# Ranking minibinder variants against a Streptomyces DUF6197 family protein

The target is a DUF6197 family protein from Streptomyces.

Target sequence: MQGLIGQVEEVYSAGPGGYPHPTTRHTLRTARELIIRYGWTRGTLCDHRGLCLLGSVQAAALAYDPAVWAREVAAAETRLMATLSTRDPHDLPRFNNRQTWAGPVLDLLLTAAN

Starting minibinder: LLSESHQQFLNVPYNDGDPKEPPEVKEIKKEVKKEYEKAKKLLEEGEAEGDEKLIEKVLKELTKVFHDAFKEILKIIEKEIENQ

Computed backbone of the complex, before any changes:
């Protein structure tokens, strides 16, 4: 397992409500590509159908060691919440699970990565 | 600190009736749930005693459990997708 410095340039890690950072933007874009490649699911983080919104973000940061992974996932989720205009993190799985297809989830990831 | 979404790893509704989920994945999820329940008790003890060092240690260990488990689950699922 390689840490942040071994795989990405040193980047600013945002606190709550941070701006797009090269690592955070990369995480969100990678999450979107993972859903495109592996498929989309709801009701769980991942299964044979693919990844949900949160599962895709968690998967996209797995190149980092656990402490950095947790920080990058939190930063990406904060941007997703800001994009949905919510402060309730439970709205992320709710948003994913009420969709009938991947499109709105892919659009959310693209917008948050912008 | 762990985000709400990491804690939701165990709280995302499971399709416990999904017979297609590989047994390896089911076993990993079962072990993660077991580790989460142990961590929850330790966190309750740490909060009751004001033991911030115990709380930090338990959260760090739980983060590693989630990280390693999800990585392994994805390897299994990726292999299943490639074989279909």
């Amino acid at each position: 397992m390689q840490g942040l410095i071994g795989q990405v340039e040193e980047v600013y890690s945002a606190g709550p409500g941070g701006y797009p950072h090269p690592t955070t933007r990369h995480t969100l874009r990678t999450a979107r590509e993972l859903i495109i490649r592996y498929g989309w699911t709801r009701g769980t983080l991942c299964d044979h159908r693919g990844l949900c919104l949160l599962g895709s973000v968690q998967a996209a940061a797995l190149a980092y060691d656990p402490a950095v992974w947790a920080r990058e996932v939190a930063a990406a989720e904060t941007r997703l919440m800001a994009t949905l205009s919510t402060r309730d993190p439970h709205d992320l799985p709710r948003f994913n699970n009420r969709q009938t297809w991947a499109g709105p989830v892919l659009d959310l990831l693209l917008t948050a990565a912008n | 600190l762990l985000s709400e979404s990491h804690q939701q790893f165990l709280n995302v509704p499971y399709n416990d009736g999904d017979p297609k989920e590989p047994p390896e994945v089911k076993e990993i999820k079962k072990e993660v749930k077991k580790e989460y329940e142990k961590a929850k008790k330790l966190l309750e003890e740490g909060e009751a005693e004001g033991d911030e060092k115990l709380i930090e240690k338990v959260l760090k260990e739980l983060t590693k459990v989630f990280h390693d488990a999800f990585k392994e689950i994805l390897k299994i699922i990726e292999k299943e997708i490639e074989n279909q």

Nothing here is measured in a laboratory: the structures and the effect of every edit are computed predictions.

## Round 1: Asp18 to Leu, Lys29 to Gln, His67 to Ile

The binder bearing Asp18 to Leu, Lys29 to Gln and His67 to Ile is predicted to fall far below the baseline, the best design so far, which here is the starting sequence.

In the baseline, binder Asp18 hydrogen-bonds to target His48, and binder Lys29 only grazes the target. Binder His67, in helix 3, rests against target Leu62, Pro66 and Trp69 and hydrogen-bonds to the backbone of Tyr64. An isoleucine side chain cannot form that bond, but the variant cannot be placed reliably on the target, and no single edit can be blamed. All three are dropped.

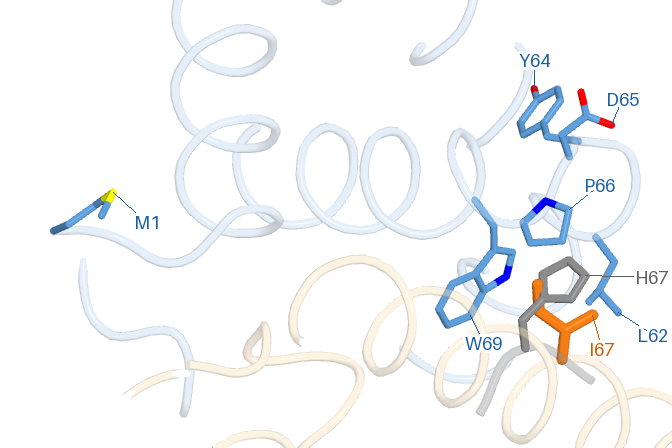
His67 to Ile, with the old side chain in gray, the new one in orange and target residues, including Leu62, Tyr64, Pro66 and Trp69, in blue. These views use one predicted model apiece and draw its polar contacts as dashes; the text follows the consensus of the predictions, so the two can differ.

## Round 2: Val12 to Phe

For the Val12 to Phe variant, we expect binding on par with the baseline's. In binder helix 1, valine just brushes target Leu45, whereas the larger ring lies against both Thr44 and Leu45. The added contact brings no clear benefit, and the edit is set aside.

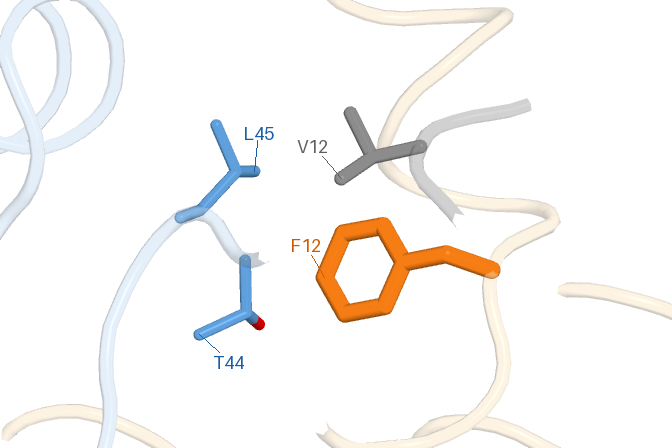
Val12 to Phe beside target Thr44 and Leu45, with the old binder superimposed on the new pose.

## Round 3: Glu4 to Trp

Consider Glu4 to Trp. It greatly helps predicted binding.

Glutamate at this helix 1 position touches target Pro89. Tryptophan keeps that contact and adds a hydrogen bond to target Glu77, and its broad ring plausibly suits the nonpolar proline better than a charged side chain does. Further along, binder Val12 gains backbone hydrogen bonds to target Thr44 and Leu45, although binder Gln8, Phe9 and Leu74 lose some packing. This design becomes the baseline.

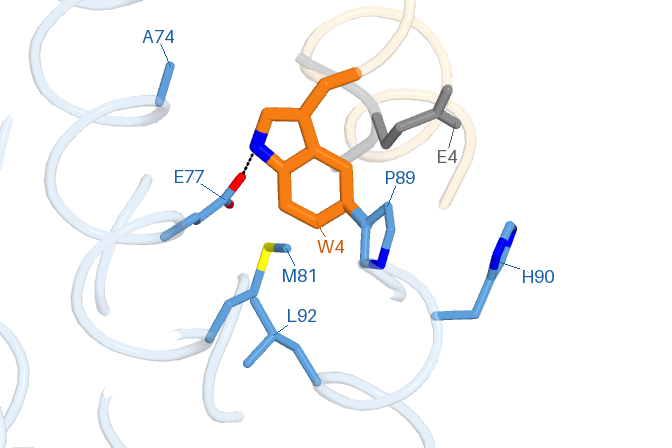
Glu4 to Trp among target residues including Glu77, Met81, Pro89 and His90.

## Round 4: Tyr14 to Met

The binder bearing Tyr14 to Met is predicted to underperform the baseline by a wide margin.

Binder Tyr14, in helix 1, uses its backbone to hydrogen-bond with Thr44 and Cys46 in a target loop. It also leans on target Asp47 and bonds to the backbone of His48. Methionine merely skims Thr44, the binder shifts, and the backbone bonds of binder Val12 disappear. The tyrosine probably helps align this stretch with the loop, and it stays.

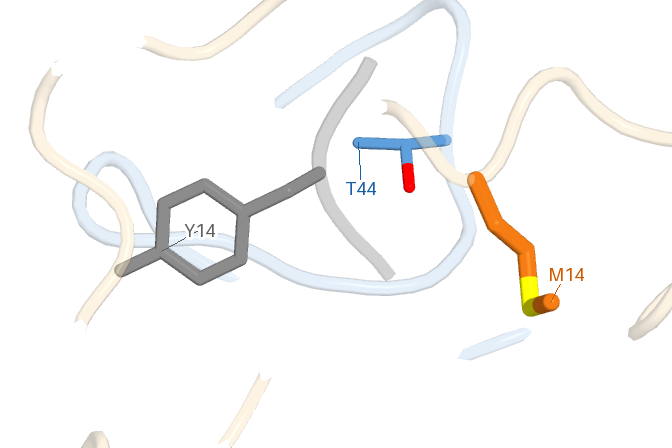
Tyr14 to Met near target Thr44, with the old binder superimposed on the new pose.

## Round 5: Phe70 to Gly

For the Phe70 to Gly variant, we expect weaker binding than the baseline's.

From binder helix 3, Phe70 covers target Leu45, Gly55, Gln58, Ala59 and Leu62. Glycine has no side chain and scarcely reaches Leu62. The likely cost is the uncovering of a largely nonpolar patch, and glycine also tends to destabilize helices. Phe70 is retained.

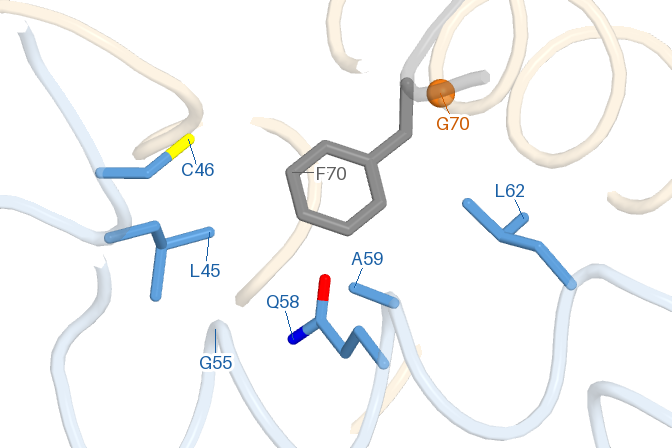
Phe70 to Gly with target Leu45, Cys46, Gly55, Gln58, Ala59 and Leu62.

## Round 6: Glu78 to Gln

Take Glu78 to Gln. It leaves predicted binding essentially unchanged.

Binder Glu78, in helix 3, lies against target Tyr38 and hydrogen-bonds to it, while glutamine makes no lasting contact. This suggests that the bond is worth little, as is common when water can satisfy both partners. The baseline stands.

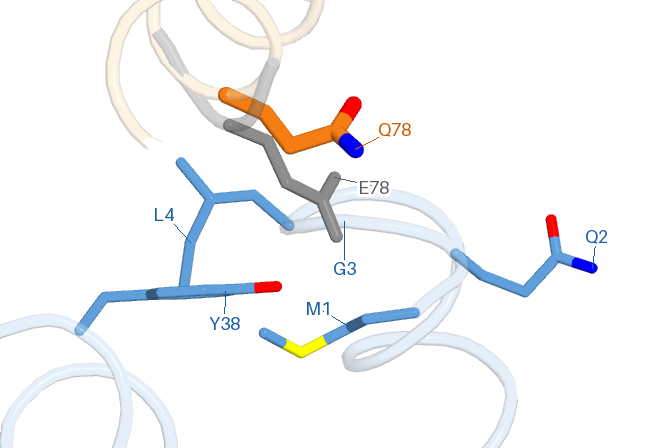
Glu78 to Gln with target Tyr38 and the target's N-terminal residues.

## Round 7: Gln8 to Asp, Lys20 to Asn, His67 to Glu

The binder bearing Gln8 to Asp, Lys20 to Asn and His67 to Glu performs far worse than the baseline in the prediction.

Beforehand, binder Gln8 lightly touches target Gln58 and Glu77, the binder's loop residue Lys20 rests on target His48, and binder His67 bonds to the target backbone at Leu62 and Tyr64. The variant has no dependable modelled placement. Asp8 might repel target Glu77, and Glu67 might sit poorly among nonpolar neighbors, but the effects cannot be separated. None of the edits is kept.

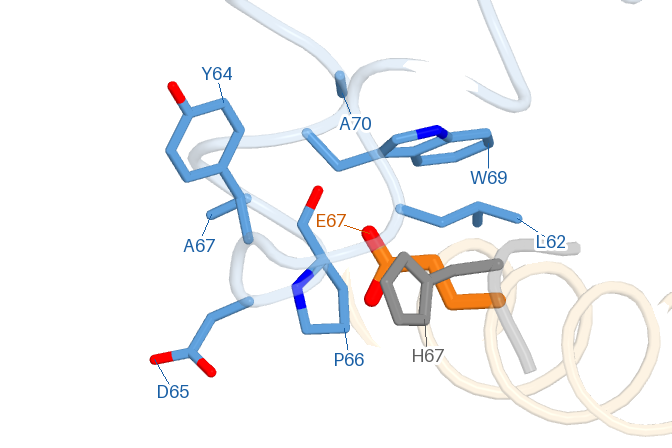
His67 to Glu near target Leu62, Tyr64, Pro66 and Trp69, with the variant superimposed on the earlier design's pose.

## Round 8: Tyr14 to Trp, Leu74 to Lys, Ile77 to Leu

With Tyr14 to Trp, Leu74 to Lys and Ile77 to Leu, we expect much weaker binding than the baseline's.

Binder Trp14 meets target Leu45 and Cys46 but makes none of the tyrosine's hydrogen bonds. In binder helix 3, Leu74's packing against target Ala59 and Ile77's against target Cys46 and Asp47 give way to glancing contacts. As in round 4, the binder shifts and its Val12 loses backbone bonds. That resemblance points to position 14, though a charge at 74 or the altered shape at 77 could also contribute. The edits are discarded.

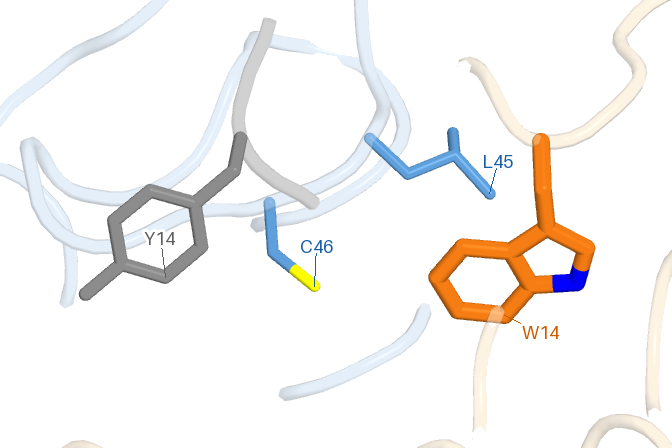
Tyr14 to Trp beside target Leu45 and Cys46, with the old binder superimposed on the new pose.

## Round 9: Trp4 to Ala

Now consider Trp4 to Ala. It hurts predicted binding.

Alanine still touches target Pro89 but loses the hydrogen bond to Glu77. Binder Tyr14 and His67 also give up bonds to the target backbone, at His48 and Leu62 respectively. A methyl group appears too small to stand in for the ring, so the baseline keeps Trp4.

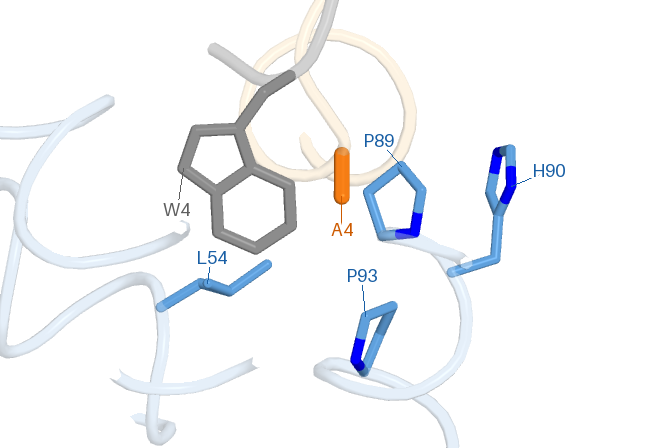
Trp4 to Ala with target Leu54, Pro89, His90 and Pro93, the old binder superimposed on the new pose.

## Round 10: Glu78 to Ile

The binder bearing Glu78 to Ile is predicted to outperform the baseline.

Isoleucine forgoes the hydrogen bond to target Tyr38 but still sits against that residue. Elsewhere, binder Ile81 gains contact with target His48, and binder Phe9 with target Ala70 and Val73. Since glutamine makes no difference in round 6, removing the charge seems insufficient; the tyrosine ring probably favors a nonpolar partner. Ile78 joins Trp4 in the baseline.

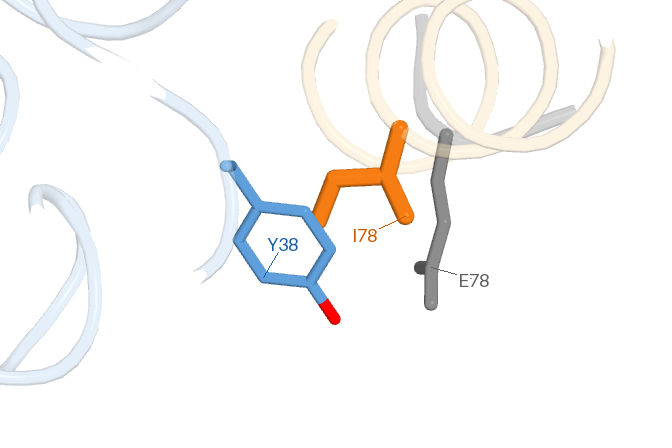
Glu78 to Ile beside target Tyr38.

## Round 11: Trp4 to Phe, Val12 to Phe, Pro13 to Val

For the variant with Trp4 to Phe, Val12 to Phe and Pro13 to Val, we expect stronger binding than the baseline's.

In the current baseline, binder Trp4 rests only on target Pro89, whereas the smaller Phe4 nestles among Leu54, Glu77, Pro89, His90 and Pro93. Binder Phe12 trades valine's backbone hydrogen bonds for packing against target Leu45 and Cys46, while Val13 loses the proline's contact with Cys46. Binder Ser5 gains hydrogen bonds to target Gln58 and Glu77.

The fit of Phe4 is an appealing explanation, given that Val12 to Phe is neutral in round 2. That comparison uses a different baseline, however, so the credit belongs to the set. All three edits are carried forward.

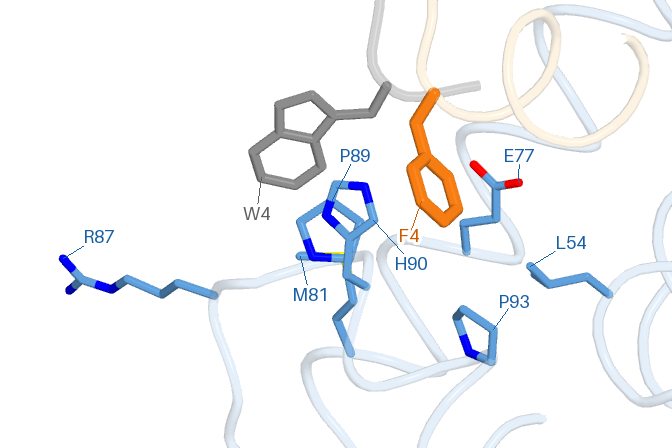
Trp4 to Phe among target residues including Leu54, Glu77, Pro89, His90 and Pro93.

## Round 12: Lys71 to Ile

Turn to Lys71 to Ile. It makes no appreciable difference to predicted binding. Lysine, in binder helix 3, only grazes target Leu62, and isoleucine settles against it. The nonpolar pairing looks favorable, so the contacts do not explain the lack of gain. Lys71 stays.

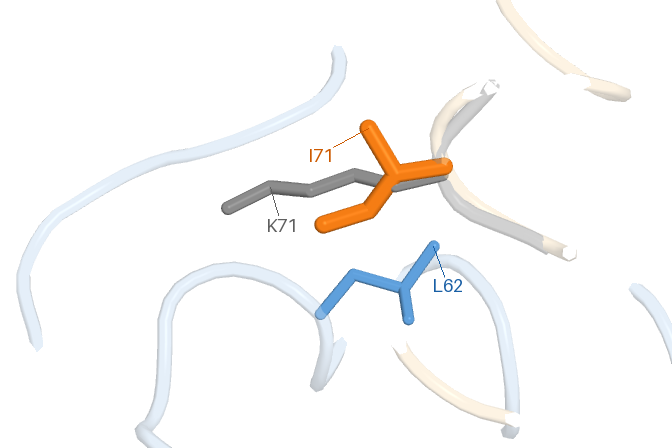
Lys71 to Ile beside target Leu62.

## Round 13: Lys64 to His

The binder bearing Lys64 to His is predicted to perform like the baseline. Both side chains reach from helix 3 to target Pro66, which suggests that a ring serves this contact as well as lysine's carbon chain does. The edit is not adopted.

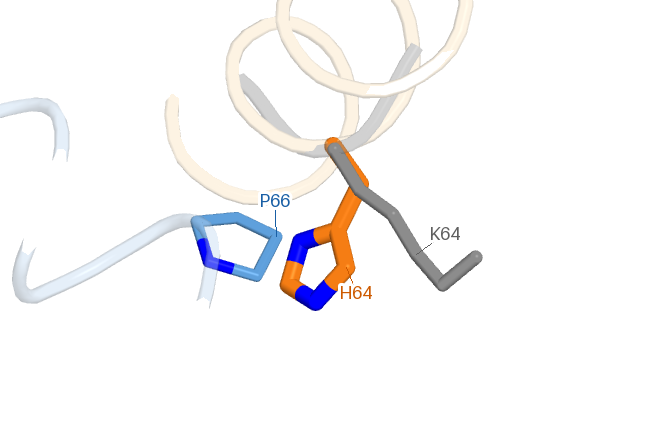
Lys64 to His beside target Pro66.

## Round 14: Lys64 to Ile, His67 to Tyr, Lys71 to Tyr

With Lys64 to Ile, His67 to Tyr and Lys71 to Tyr, we expect binding comparable to the baseline's.

Binder Ile64 keeps the contact with target Pro66, and binder Tyr71 lies against target Leu62. Binder Tyr67 preserves histidine's packing and its hydrogen bonds to the target backbone, and extends onto Tyr64 and Asp65. Like histidine, and unlike isoleucine or glutamate, tyrosine is aromatic and can donate a hydrogen bond, which may be why it is tolerated. The baseline is unchanged.

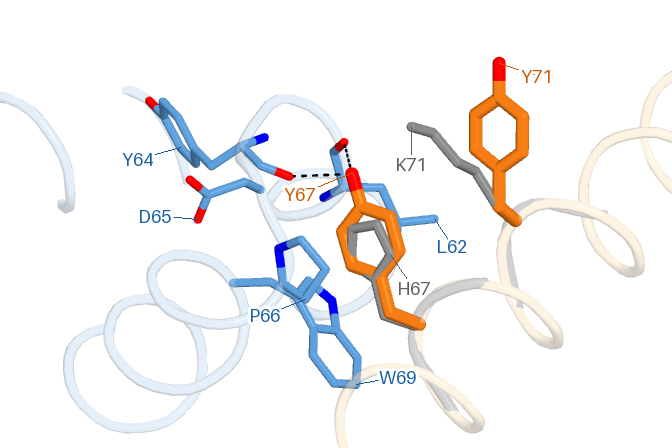
His67 to Tyr and Lys71 to Tyr with target Leu62, Tyr64, Asp65, Pro66 and Trp69.

## Round 15: Lys71 to Thr

Consider Lys71 to Thr. It leaves predicted binding about where it is. Threonine, like lysine, makes only marginal contact with target Leu62. Together with rounds 12 and 14, this implies that binder position 71 contributes little, and the lysine remains.

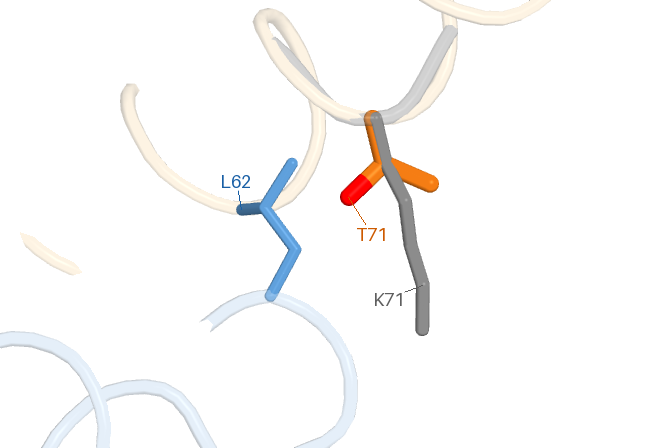
Lys71 to Thr beside target Leu62.

## Round 16: Phe4 to Asp, Gln8 to Phe, Lys64 to Leu

The binder bearing Phe4 to Asp, Gln8 to Phe and Lys64 to Leu is predicted to roughly match the baseline.

Binder Asp4 retains only the contact with target Pro89. One helical turn away, where Gln8 rests on target Leu54 alone, Phe8 covers Leu54, Glu77, Pro89 and Pro93. Binder Leu64 maintains the contact with target Pro66. The new ring seems to replace the lost one, although no variant tests Phe8 by itself. The edits are not carried forward.

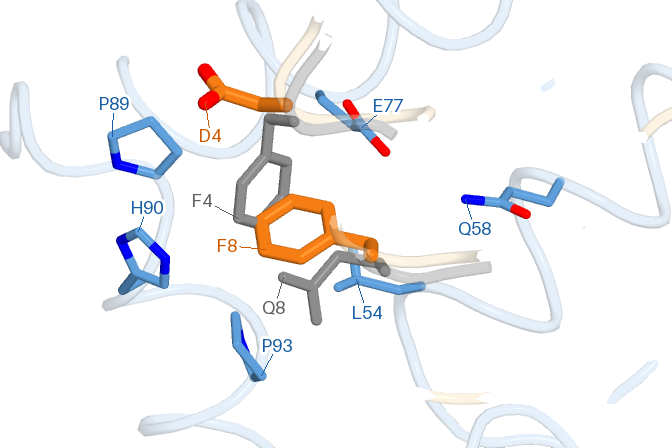
Gln8 to Phe and Phe4 to Asp with target Leu54, Gln58, Glu77, Pro89, His90 and Pro93.

## What the predictions favor

The best design overall comes from round 11. It differs from the start by Glu4 to Phe, Val12 to Phe, Pro13 to Val and Glu78 to Ile, and its predicted binding is far better, with a confidently modelled interface.

Final sequence: LLSFSHQQFLNFVYNDGDPKEPPEVKEIKKEVKKEYEKAKKLLEEGEAEGDEKLIEKVLKELTKVFHDAFKEILKIIIKEIENQ

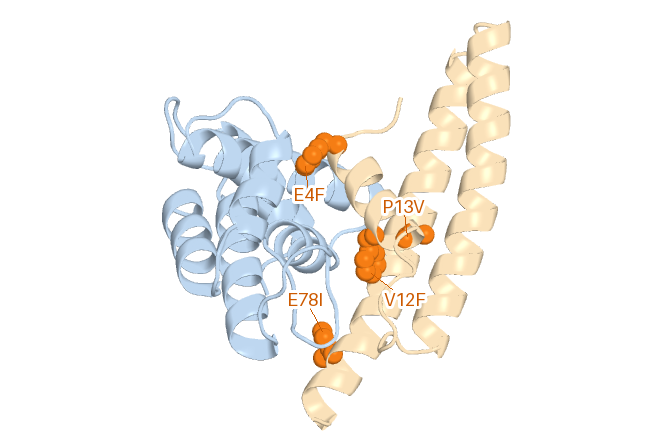
The whole final complex, with the target in pale blue, the binder in pale orange and side chains that differ from the start as orange spheres.

In binder helix 1, the predictions favor an aromatic ring against the target patch around Leu54, Pro89 and Pro93. Position 4 supplies it, and position 8 appears able to substitute. Binder Ser5 adds hydrogen bonds, and Phe12 covers target Leu45 and Cys46. Binder Tyr14 is best left alone, since both variants replacing it shift and rank far lower, although it is not among the final design's main contacts.

In binder helix 3, they favor an aromatic hydrogen-bond donor, His or Tyr, at 67 for the target surface around Leu62, Pro66 and Trp69. They also favor a large nonpolar residue such as Phe at 70, and a nonpolar one such as Ile at 78, facing target Tyr38. Binder positions 64 and 71 accept varied side chains without gain.

The changes to avoid are leaving the target's Pro89 patch without a ring and removing the side chain at binder position 70. Ile or Glu at binder position 67 and Lys at 74 are also suspect, though each is tested only alongside other edits.